# A minibinder against a helical patch on an HSP90-like ATPase domain

A site where exposed hydrocarbon lies beside charged and hydroxyl groups poses a double problem: a binder must cover the nonpolar surface without stranding polar groups that give up their water. The target here, a histidine kinase/HSP90-like ATPase domain-containing protein from Actinomycetota, presents such a site, and the binder is a 67-residue miniprotein. All structures and outcomes below are predictions from modelling, and none has been checked by experiment.

Target sequence: MFPENSFRGKSTYSDNKQETPDSERGKVLDDKEDLIRLRLPADPFSQQVIRLAVYMIGSRMEFNLAQLEDLRIAVDEASSFTLSHTPGDGKIQVEIGPGEEYLEIILISIPSTDCQGHLAMPASLSRLIMESVVDAVDIKNEEDLCRISLRKKSPFQEVSTI

Starting binder sequence: MFELIAMALYRQSKRLNIKSVRLETDEDGREYISVDMMVDEDGKEEEELFFLYTIEDAAELADEYDR

Folding the sequences together gives this model.
Amino acid sequence: MFPENSFRGKSTYSDNKQETPDSERGKVLDDKEDLIRLRLPADPFSQQVIRLAVYMIGSRMEFNLAQLEDLRIAVDEASSFTLSHTPGDGKIQVEIGPGEEYLEIILISIPSTDCQGHLAMPASLSRLIMESVVDAVDIKNEEDLCRISLRKKSPFQEVSTI
Amino acid sequence: MFELIAMALYRQSKRLNIKSVRLETDEDGREYISVDMMVDEDGKEEEELFFLYTIEDAAELADEYDR
Repeated sequence: MFPENSFRGKSTYSDNKQETPDSERGKVLDDKEDLIRLRLPADPFSQQVIRLAVYMIGSRMEFNLAQLEDLRIAVDEASSFTLSHTPGDGKIQVEIGPGEEYLEIILISIPSTDCQGHLAMPASLSRLIMESVVDAVDIKNEEDLCRISLRKKSPFQEVSTI
Repeated sequence: MFELIAMALYRQSKRLNIKSVRLETDEDGREYISVDMMVDEDGKEEEELFFLYTIEDAAELADEYDR
């Protein structure tokens, strides 16, 4: 008669209770297949493509019409600012990440350049506008980098609480 | 453009301690934004009226209350 193994080796749940802080720094893996990435010409018409993409994704996330209009305002402003820092032979990259807590939109100039003499609006004013319509705005505008991050709270995360 | 700026100020009026925001036109026909808000002057909070005639005027106000 064989006494049973003391252990099944229940490797359930990662037996290890220590969670390594995975690298938010790396951003290596996005959230699965939900991330949408666009790389577009440095051309004002690209703004229309970005607007439509964000509208469609936001609609699928069930943002209401007022929230979709807020997203349009934020994206129009963010793309205008980013394009003004993108040389004419450059690209603008847009990453649209729907998530459980918020929709995140990131715009990046490729390459970034100092203003080409047609600066449209100061960064503080652009941020004021974007902050009036989304929940978080981060603007990095350095000599070699122009990156804007927008976050709008997902419409279905407010579980009813009393 | 001034409509968008006025909307942004209005929506953030609680955070910025703004009493009112209006789009107005002066006697020369120039549009401006009239902002009535409480500001910290010499360590005291005082009500002041600002007239924003340019984008730079609005940016200066936005800089003062950068998140």

In the starting model, the binder's first helix lies against target Ile73, Leu125, Leu128, Ile129, Ser132 and Val133, and its second against Pro122, Ser124, Leu125 and Leu128. Binder Arg11 and Asp66 form salt bridges with target Asp70 and Arg127, respectively. Each step mutates the best design so far, initially this one, and is compared with it.

## The helical contact face

Step 1 combines Ala8Ile, Arg11Leu, Ala59Ser and Asp66Tyr, and computed binding goes down sharply. Binder Ala8 originally sits against target Leu128 and Ile129, and Ala59 against Pro122. The mutations add bulk at the first position and polarity at the second, while removing the charges behind both salt bridges. The variant cannot be placed reliably on the target, and the individual effects are inseparable.

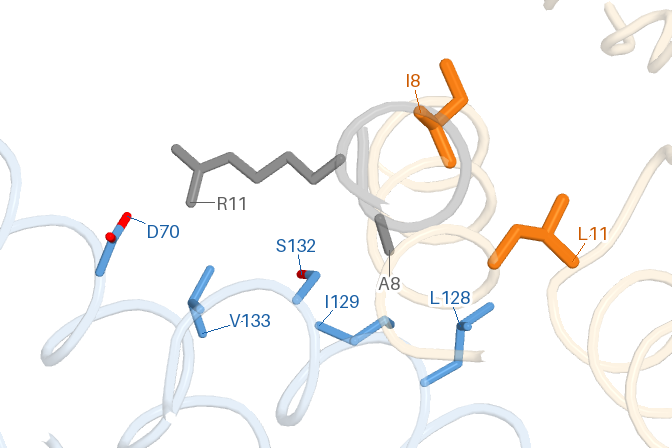
Ala8Ile and Arg11Leu, overlaid on the earlier pose near target Asp70, Leu128, Ile129 and Ser132, with old side chains gray, new ones orange and target residues blue. Here and below, any dashes link polar atoms that lie close in one sampled model; the text follows the consensus of the predictions, so the two can differ.

In step 2, Ala58Val gives a poorer predicted binder. The alanine, in the second helix, rests against target Leu125, whereas the valine variant has no dependable binding arrangement. Valine is wider near the backbone and less comfortable in a helix, and either property could outweigh its extra hydrophobic surface.

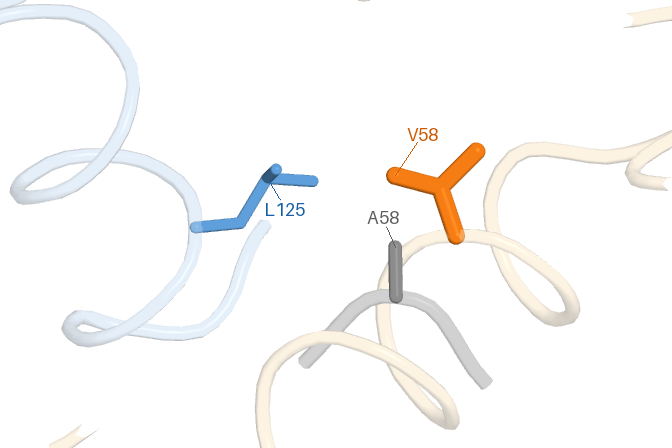
Ala58Val beside target Leu125.

Step 3, Gln12Phe, is predicted to diminish binding greatly. From the first helix, the glutamine hydrogen-bonds to the backbone of target Leu128 and touches Ser132. Phenylalanine cannot make that bond, and its rigid ring may fit poorly so close to the target helix, although the variant's placement is too uncertain to show this.

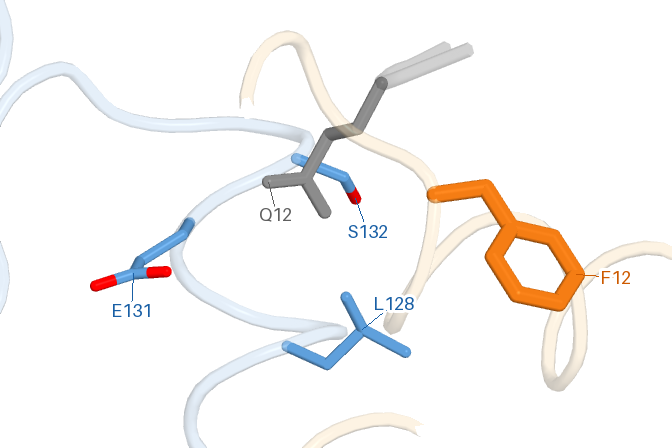
Gln12Phe, overlaid on the earlier pose beside target Leu128, Glu131 and Ser132.

With Leu9Phe and Ile55Leu in step 4, computed binding falls steeply. Binder Leu9, in the first helix, contacts target Leu128, while Ile55, in the second, only grazes Pro122 and Leu125. Both positions stay hydrophobic but change shape. No trustworthy complex emerges, and the loss cannot be assigned to either mutation.

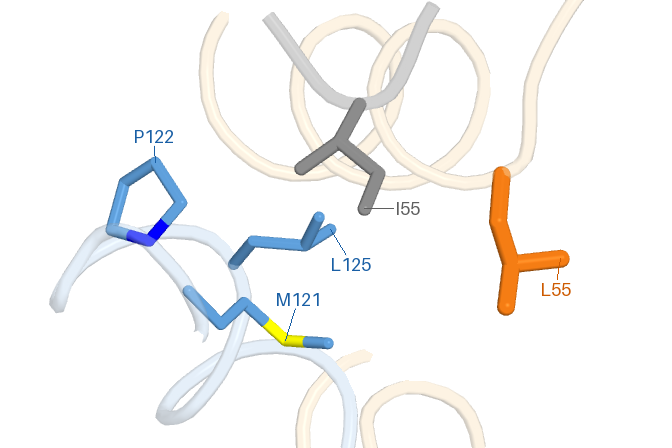
Ile55Leu, overlaid on the earlier pose near target Met121, Pro122 and Leu125.

Step 5 introduces Asp63Asn, which leaves predicted binding essentially unchanged. The second-helix aspartate hydrogen-bonds to target Ser124, whereas the neutral asparagine merely brushes it. This bond appears to contribute little, perhaps because water is an equally good partner. The mutation is not retained.

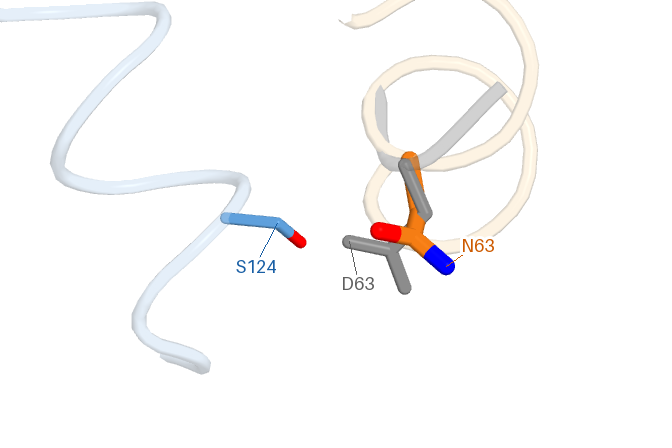
Asp63Asn beside target Ser124.

Step 6 pairs Leu4Tyr with Ala8Val, yielding a much poorer predicted binder. Binder Leu4 lightly touches target Ile73 and Ile129, and Ala8, one turn along the first helix, meets Leu128 and Ile129. Enlarging both may hold the helix off this surface, but the variant has no well-defined position in which to check. The starting design remains the best so far.

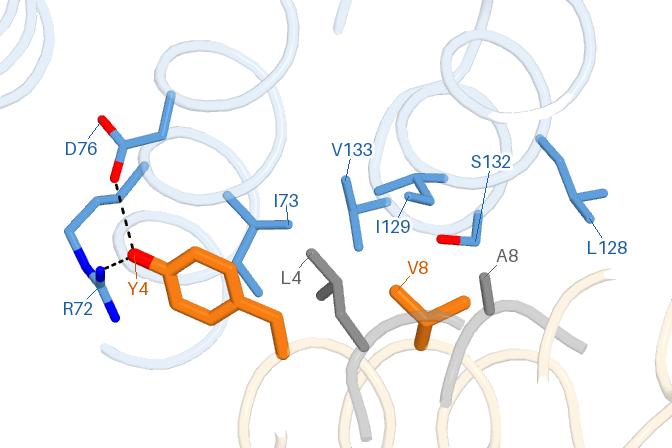
Leu4Tyr and Ala8Val near target Ile73, Leu128 and Ile129.

## The supporting strands and the second helix

In step 7, Arg22Lys and Phe51Tyr together are predicted to boost binding. They lie in the binder's first and third strands, and neither position has a persistent target contact before or after. One keeps a positive charge and the other adds a hydroxyl to an aromatic ring. Contacts do not explain the gain, which may arise within the binder's own fold. Both are carried forward in the new best design.

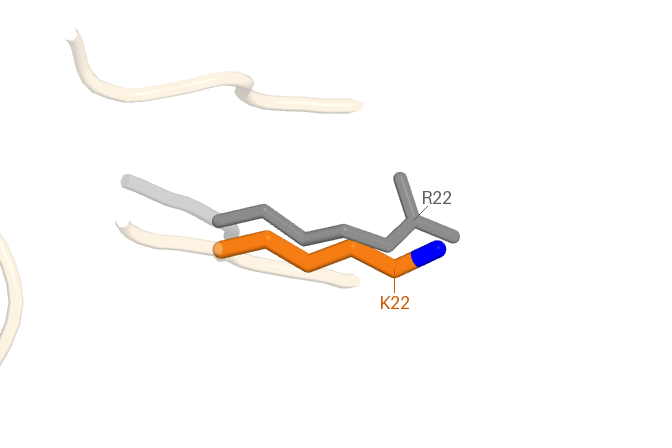
Arg22Lys, with no target residue close enough to be drawn.

Step 8 applies Ala58Val with Arg67Lys, and computed binding goes down by a large margin. Binder Val58 touches target Leu125, as the alanine does, so the added bulk gains no new partner. At the binder's end, Arg67 lies near the like-charged target Arg127, while the lysine makes no lasting contact. Valine is the likelier cause, given its effect alone in step 2, but the lysine may contribute.

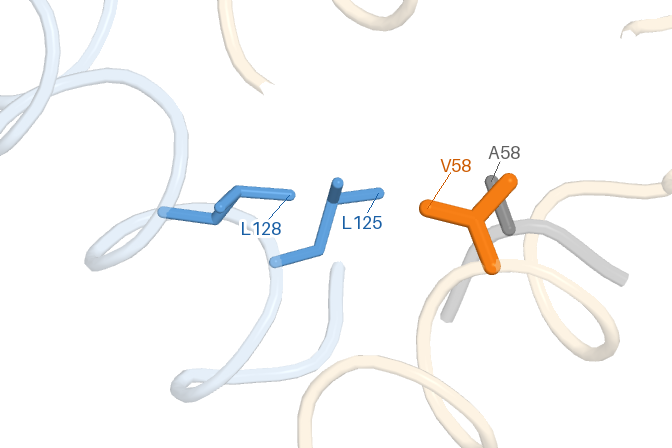
Ala58Val near target Leu125 and Leu128.

Glu56Val, in step 9, makes a far poorer predicted binder. The glutamate has no regular contact with the target, yet the variant loses any reliable docking arrangement. The contacts offer no explanation. Replacing a polar, helix-friendly residue with a branched hydrophobic one may unsettle the second helix.

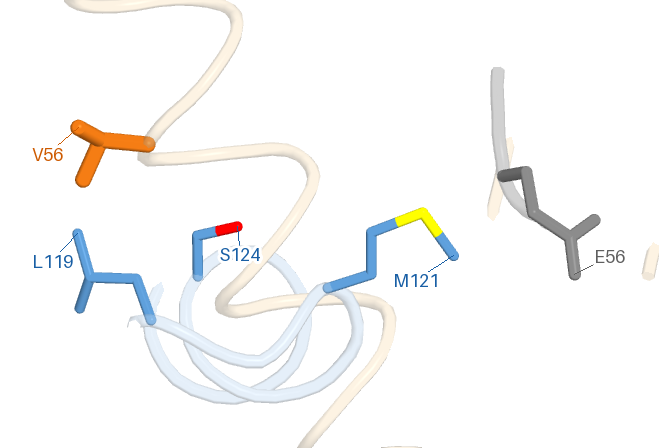
Glu56Val, overlaid on the earlier pose near target Leu119, Met121 and Ser124.

## The polar rim and the neighbors of target Leu128

Step 10 brings Arg11Thr and Arg15Asn, which are predicted to diminish binding severely. In the first helix, Arg11 pairs with target Asp70 and lies against Ser132, while Arg15 skims Leu128 and Glu131. Both replacements are short and neutral, so a positive charge no longer reaches this acidic rim. Losing the Asp70 salt bridge is a plausible cause, though it is not isolated and the variant's placement is unresolved.

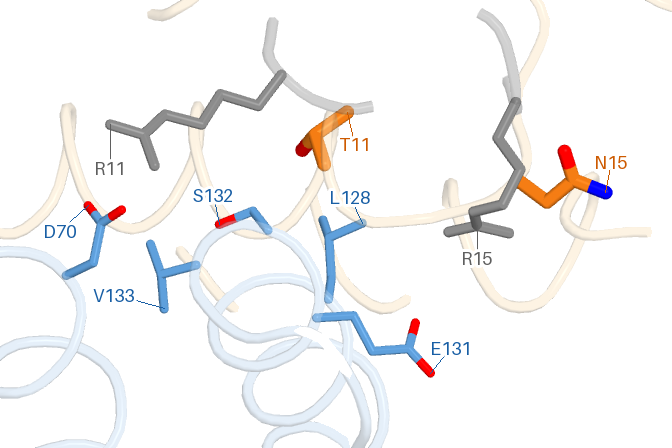
Arg11Thr and Arg15Asn, overlaid on the earlier pose near target Asp70, Glu131 and Ser132.

After Gln12Asp, Arg15Ile, Ala59Val and Asp63Glu in step 11, computed binding is much lower. Binder Gln12 contacts target Glu131 and Ser132 and bonds to the Leu128 backbone. An aspartate there would bring negative charge toward Glu131 just as the nearby Arg15 is removed. In the second helix, Ala59, in slight contact with target Ser124 and Leu125, becomes branched, and the acid that bonds to Ser124 lengthens. Charge repulsion is only one candidate, since no convincing complex is obtained.

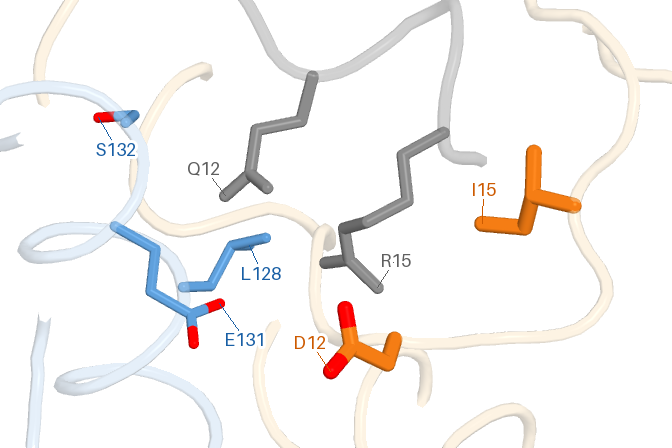
Gln12Asp and Arg15Ile, overlaid on the earlier pose beside target Leu128, Glu131 and Ser132.

Step 12 couples Leu9Val with Asp63Glu, and the result is a markedly poorer predicted binder with no settled position on the target. The shorter valine may fail to reach target Leu128, which the leucine touches. Glutamate could disrupt the hydrogen bond to target Ser124, but step 5 suggests that bond is dispensable. This points tentatively to position 9, without excluding a cost from the longer acid.

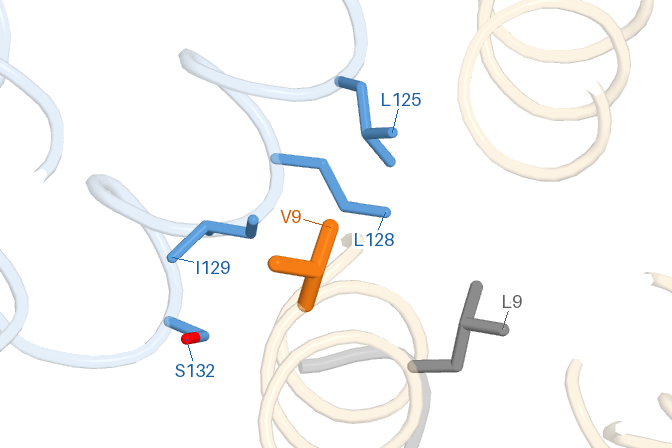
Leu9Val, overlaid on the earlier pose near target Leu125, Leu128 and Ile129.

In step 13, Ala62Leu makes computed binding go up. The second-helix alanine touches target Ser124 and Leu125, and leucine keeps those contacts while extending to Leu128. Meanwhile, binder Gln12 shifts its hydrogen bond from the backbone of target Leu128 to that of Glu131. Leucine suits a helix and probably fills spare room over the hydrophobic patch. This variant becomes the best design so far.

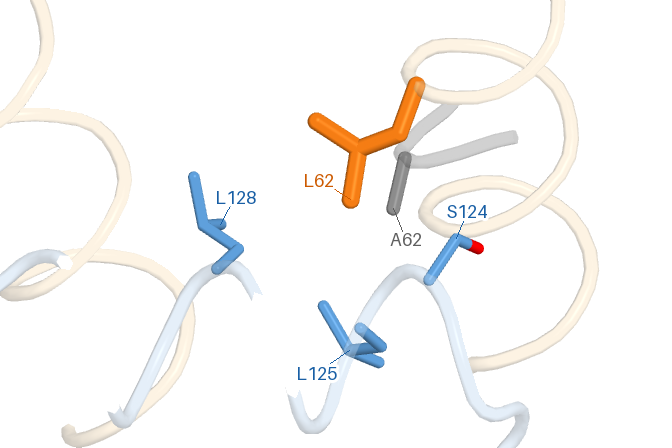
Ala62Leu beside target Ser124, Leu125 and Leu128.

## Along the first helix

Step 14 combines Leu4Tyr and Ala59Ser, which are predicted to diminish binding substantially. The tyrosine meets target Ile73 and Ile129, as the leucine does, and the serine keeps target Pro122 and adds Leu125. Elsewhere, binder Ile5 loses target Leu125 and Asp63 loses its bond to Ser124, while Met7 gains Ile73 and the Gln12 bond returns to Leu128. The binder appears to shift, possibly because both mutations put hydroxyl groups beside nonpolar surface.

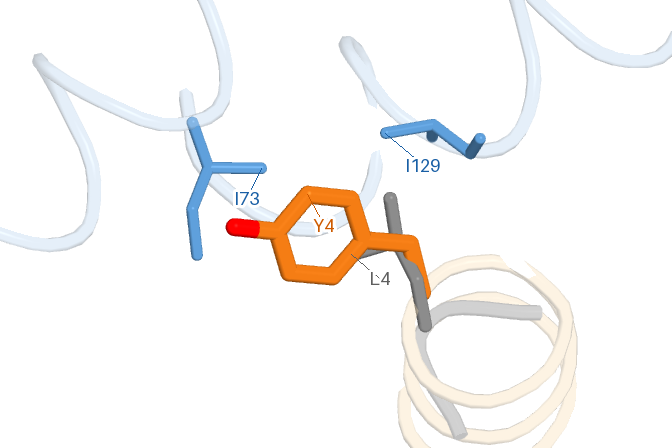
Leu4Tyr beside target Ile73 and Ile129.

Ile5Leu, in step 15, gives a poorer predicted binder. Both isomers touch target Leu125, but with leucine present, binder Ala58 loses its own contact with that residue. The shape of isoleucine seems to help both binder helices close around the same target side chain.

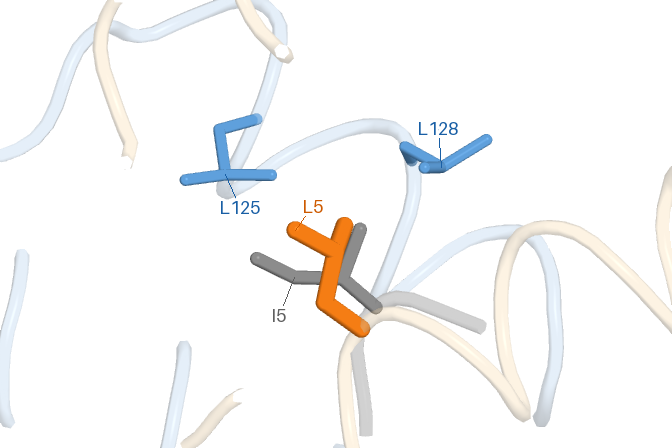
Ile5Leu near target Leu125 and Leu128.

With Phe2Met and Leu9Phe in step 16, computed binding goes up. Position 2 makes no sustained target contact as either residue. The phenylalanine at position 9 keeps the contact with target Leu128, and binder Gln12 gains side-chain contact with target Glu131. A broader ring may cover the leucine better, but the two mutations share the credit. Since Leu9Phe also appears in step 4, that loss may reflect Ile55Leu or the different background. Both mutations join the best design so far.

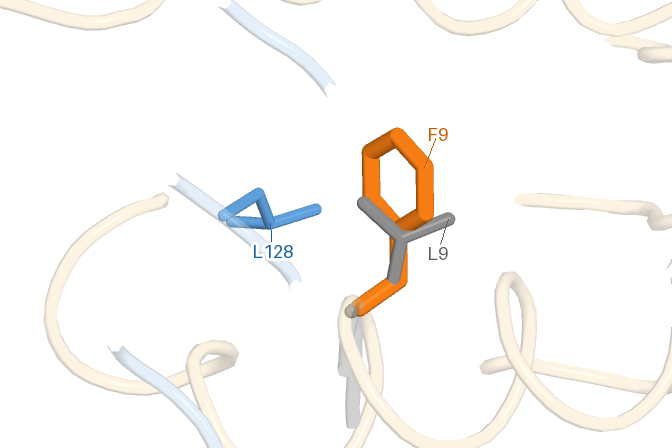
Leu9Phe beside target Leu128, with the old binder overlaid on the new pose.

Step 17 introduces Gln12Met, Asn17Gly, Glu41Asp and Glu56Gln, producing a better predicted binder. Methionine keeps the glutamine's contacts with target Leu128, Glu131 and Ser132 but gives up the backbone hydrogen bond. That bond is therefore not essential here, and a long, flexible, neutral side chain may be what phenylalanine and aspartate fail to supply. Gly17, in a loop, and Asp41, in the second strand, remain free of steady target contacts, while Gln56 just reaches target Pro122.

Elsewhere, binder Phe9 and Ala59 gain contact with target Leu125 and Leu16 with Leu128, although Ile55 loses Leu125. Broader hydrophobic coverage may explain the gain, but no mutation is isolated. All four are retained.

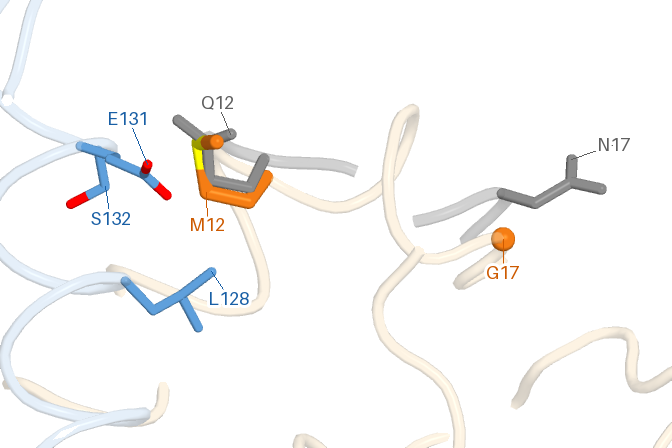
Gln12Met and Asn17Gly, with target Leu128, Glu131 and Ser132.

## The assembled interface

The design from step 17 is the best overall and a far better predicted binder than the start, with a confidently modelled interface. It carries Phe2Met, Leu9Phe, Gln12Met, Asn17Gly, Arg22Lys, Glu41Asp, Phe51Tyr, Glu56Gln and Ala62Leu.

Final binder sequence: MMELIAMAFYRMSKRLGIKSVKLETDEDGREYISVDMMVDDDGKEEEELFYLYTIQDAAELLDEYDR

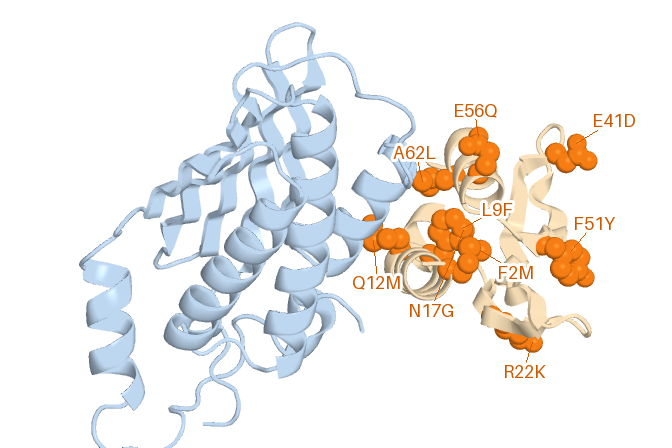
The final complex, with the target pale blue, the binder pale orange and side chains that differ from the start as orange spheres.

The predictions favor close hydrophobic coverage of target Leu125 and Leu128. Binder Ile5, Phe9, Ala58, Ala59 and Leu62 surround the former, and Ala8, Phe9, Met12, Leu16 and Leu62 the latter, while Leu4 and Met7 extend the patch to target Ile73. Single mutations support leucine at position 62, isoleucine at 5 and alanine at 58. Phenylalanine at 9, methionine at 12 and the small alanines at 8 and 59 rest on evidence from combined mutations.

At the rim, the models favor keeping binder Arg11 and Arg15, which form salt bridges with target Asp70 and Glu131, respectively, whereas the hydrogen bond from Asp63 to target Ser124 seems optional. They argue against valine at binder positions 56 and 58 and phenylalanine at 12. Less certainly, they disfavor tyrosine at 4, added bulk at 8, a shorter side chain at 9, and negative charge facing target Glu131.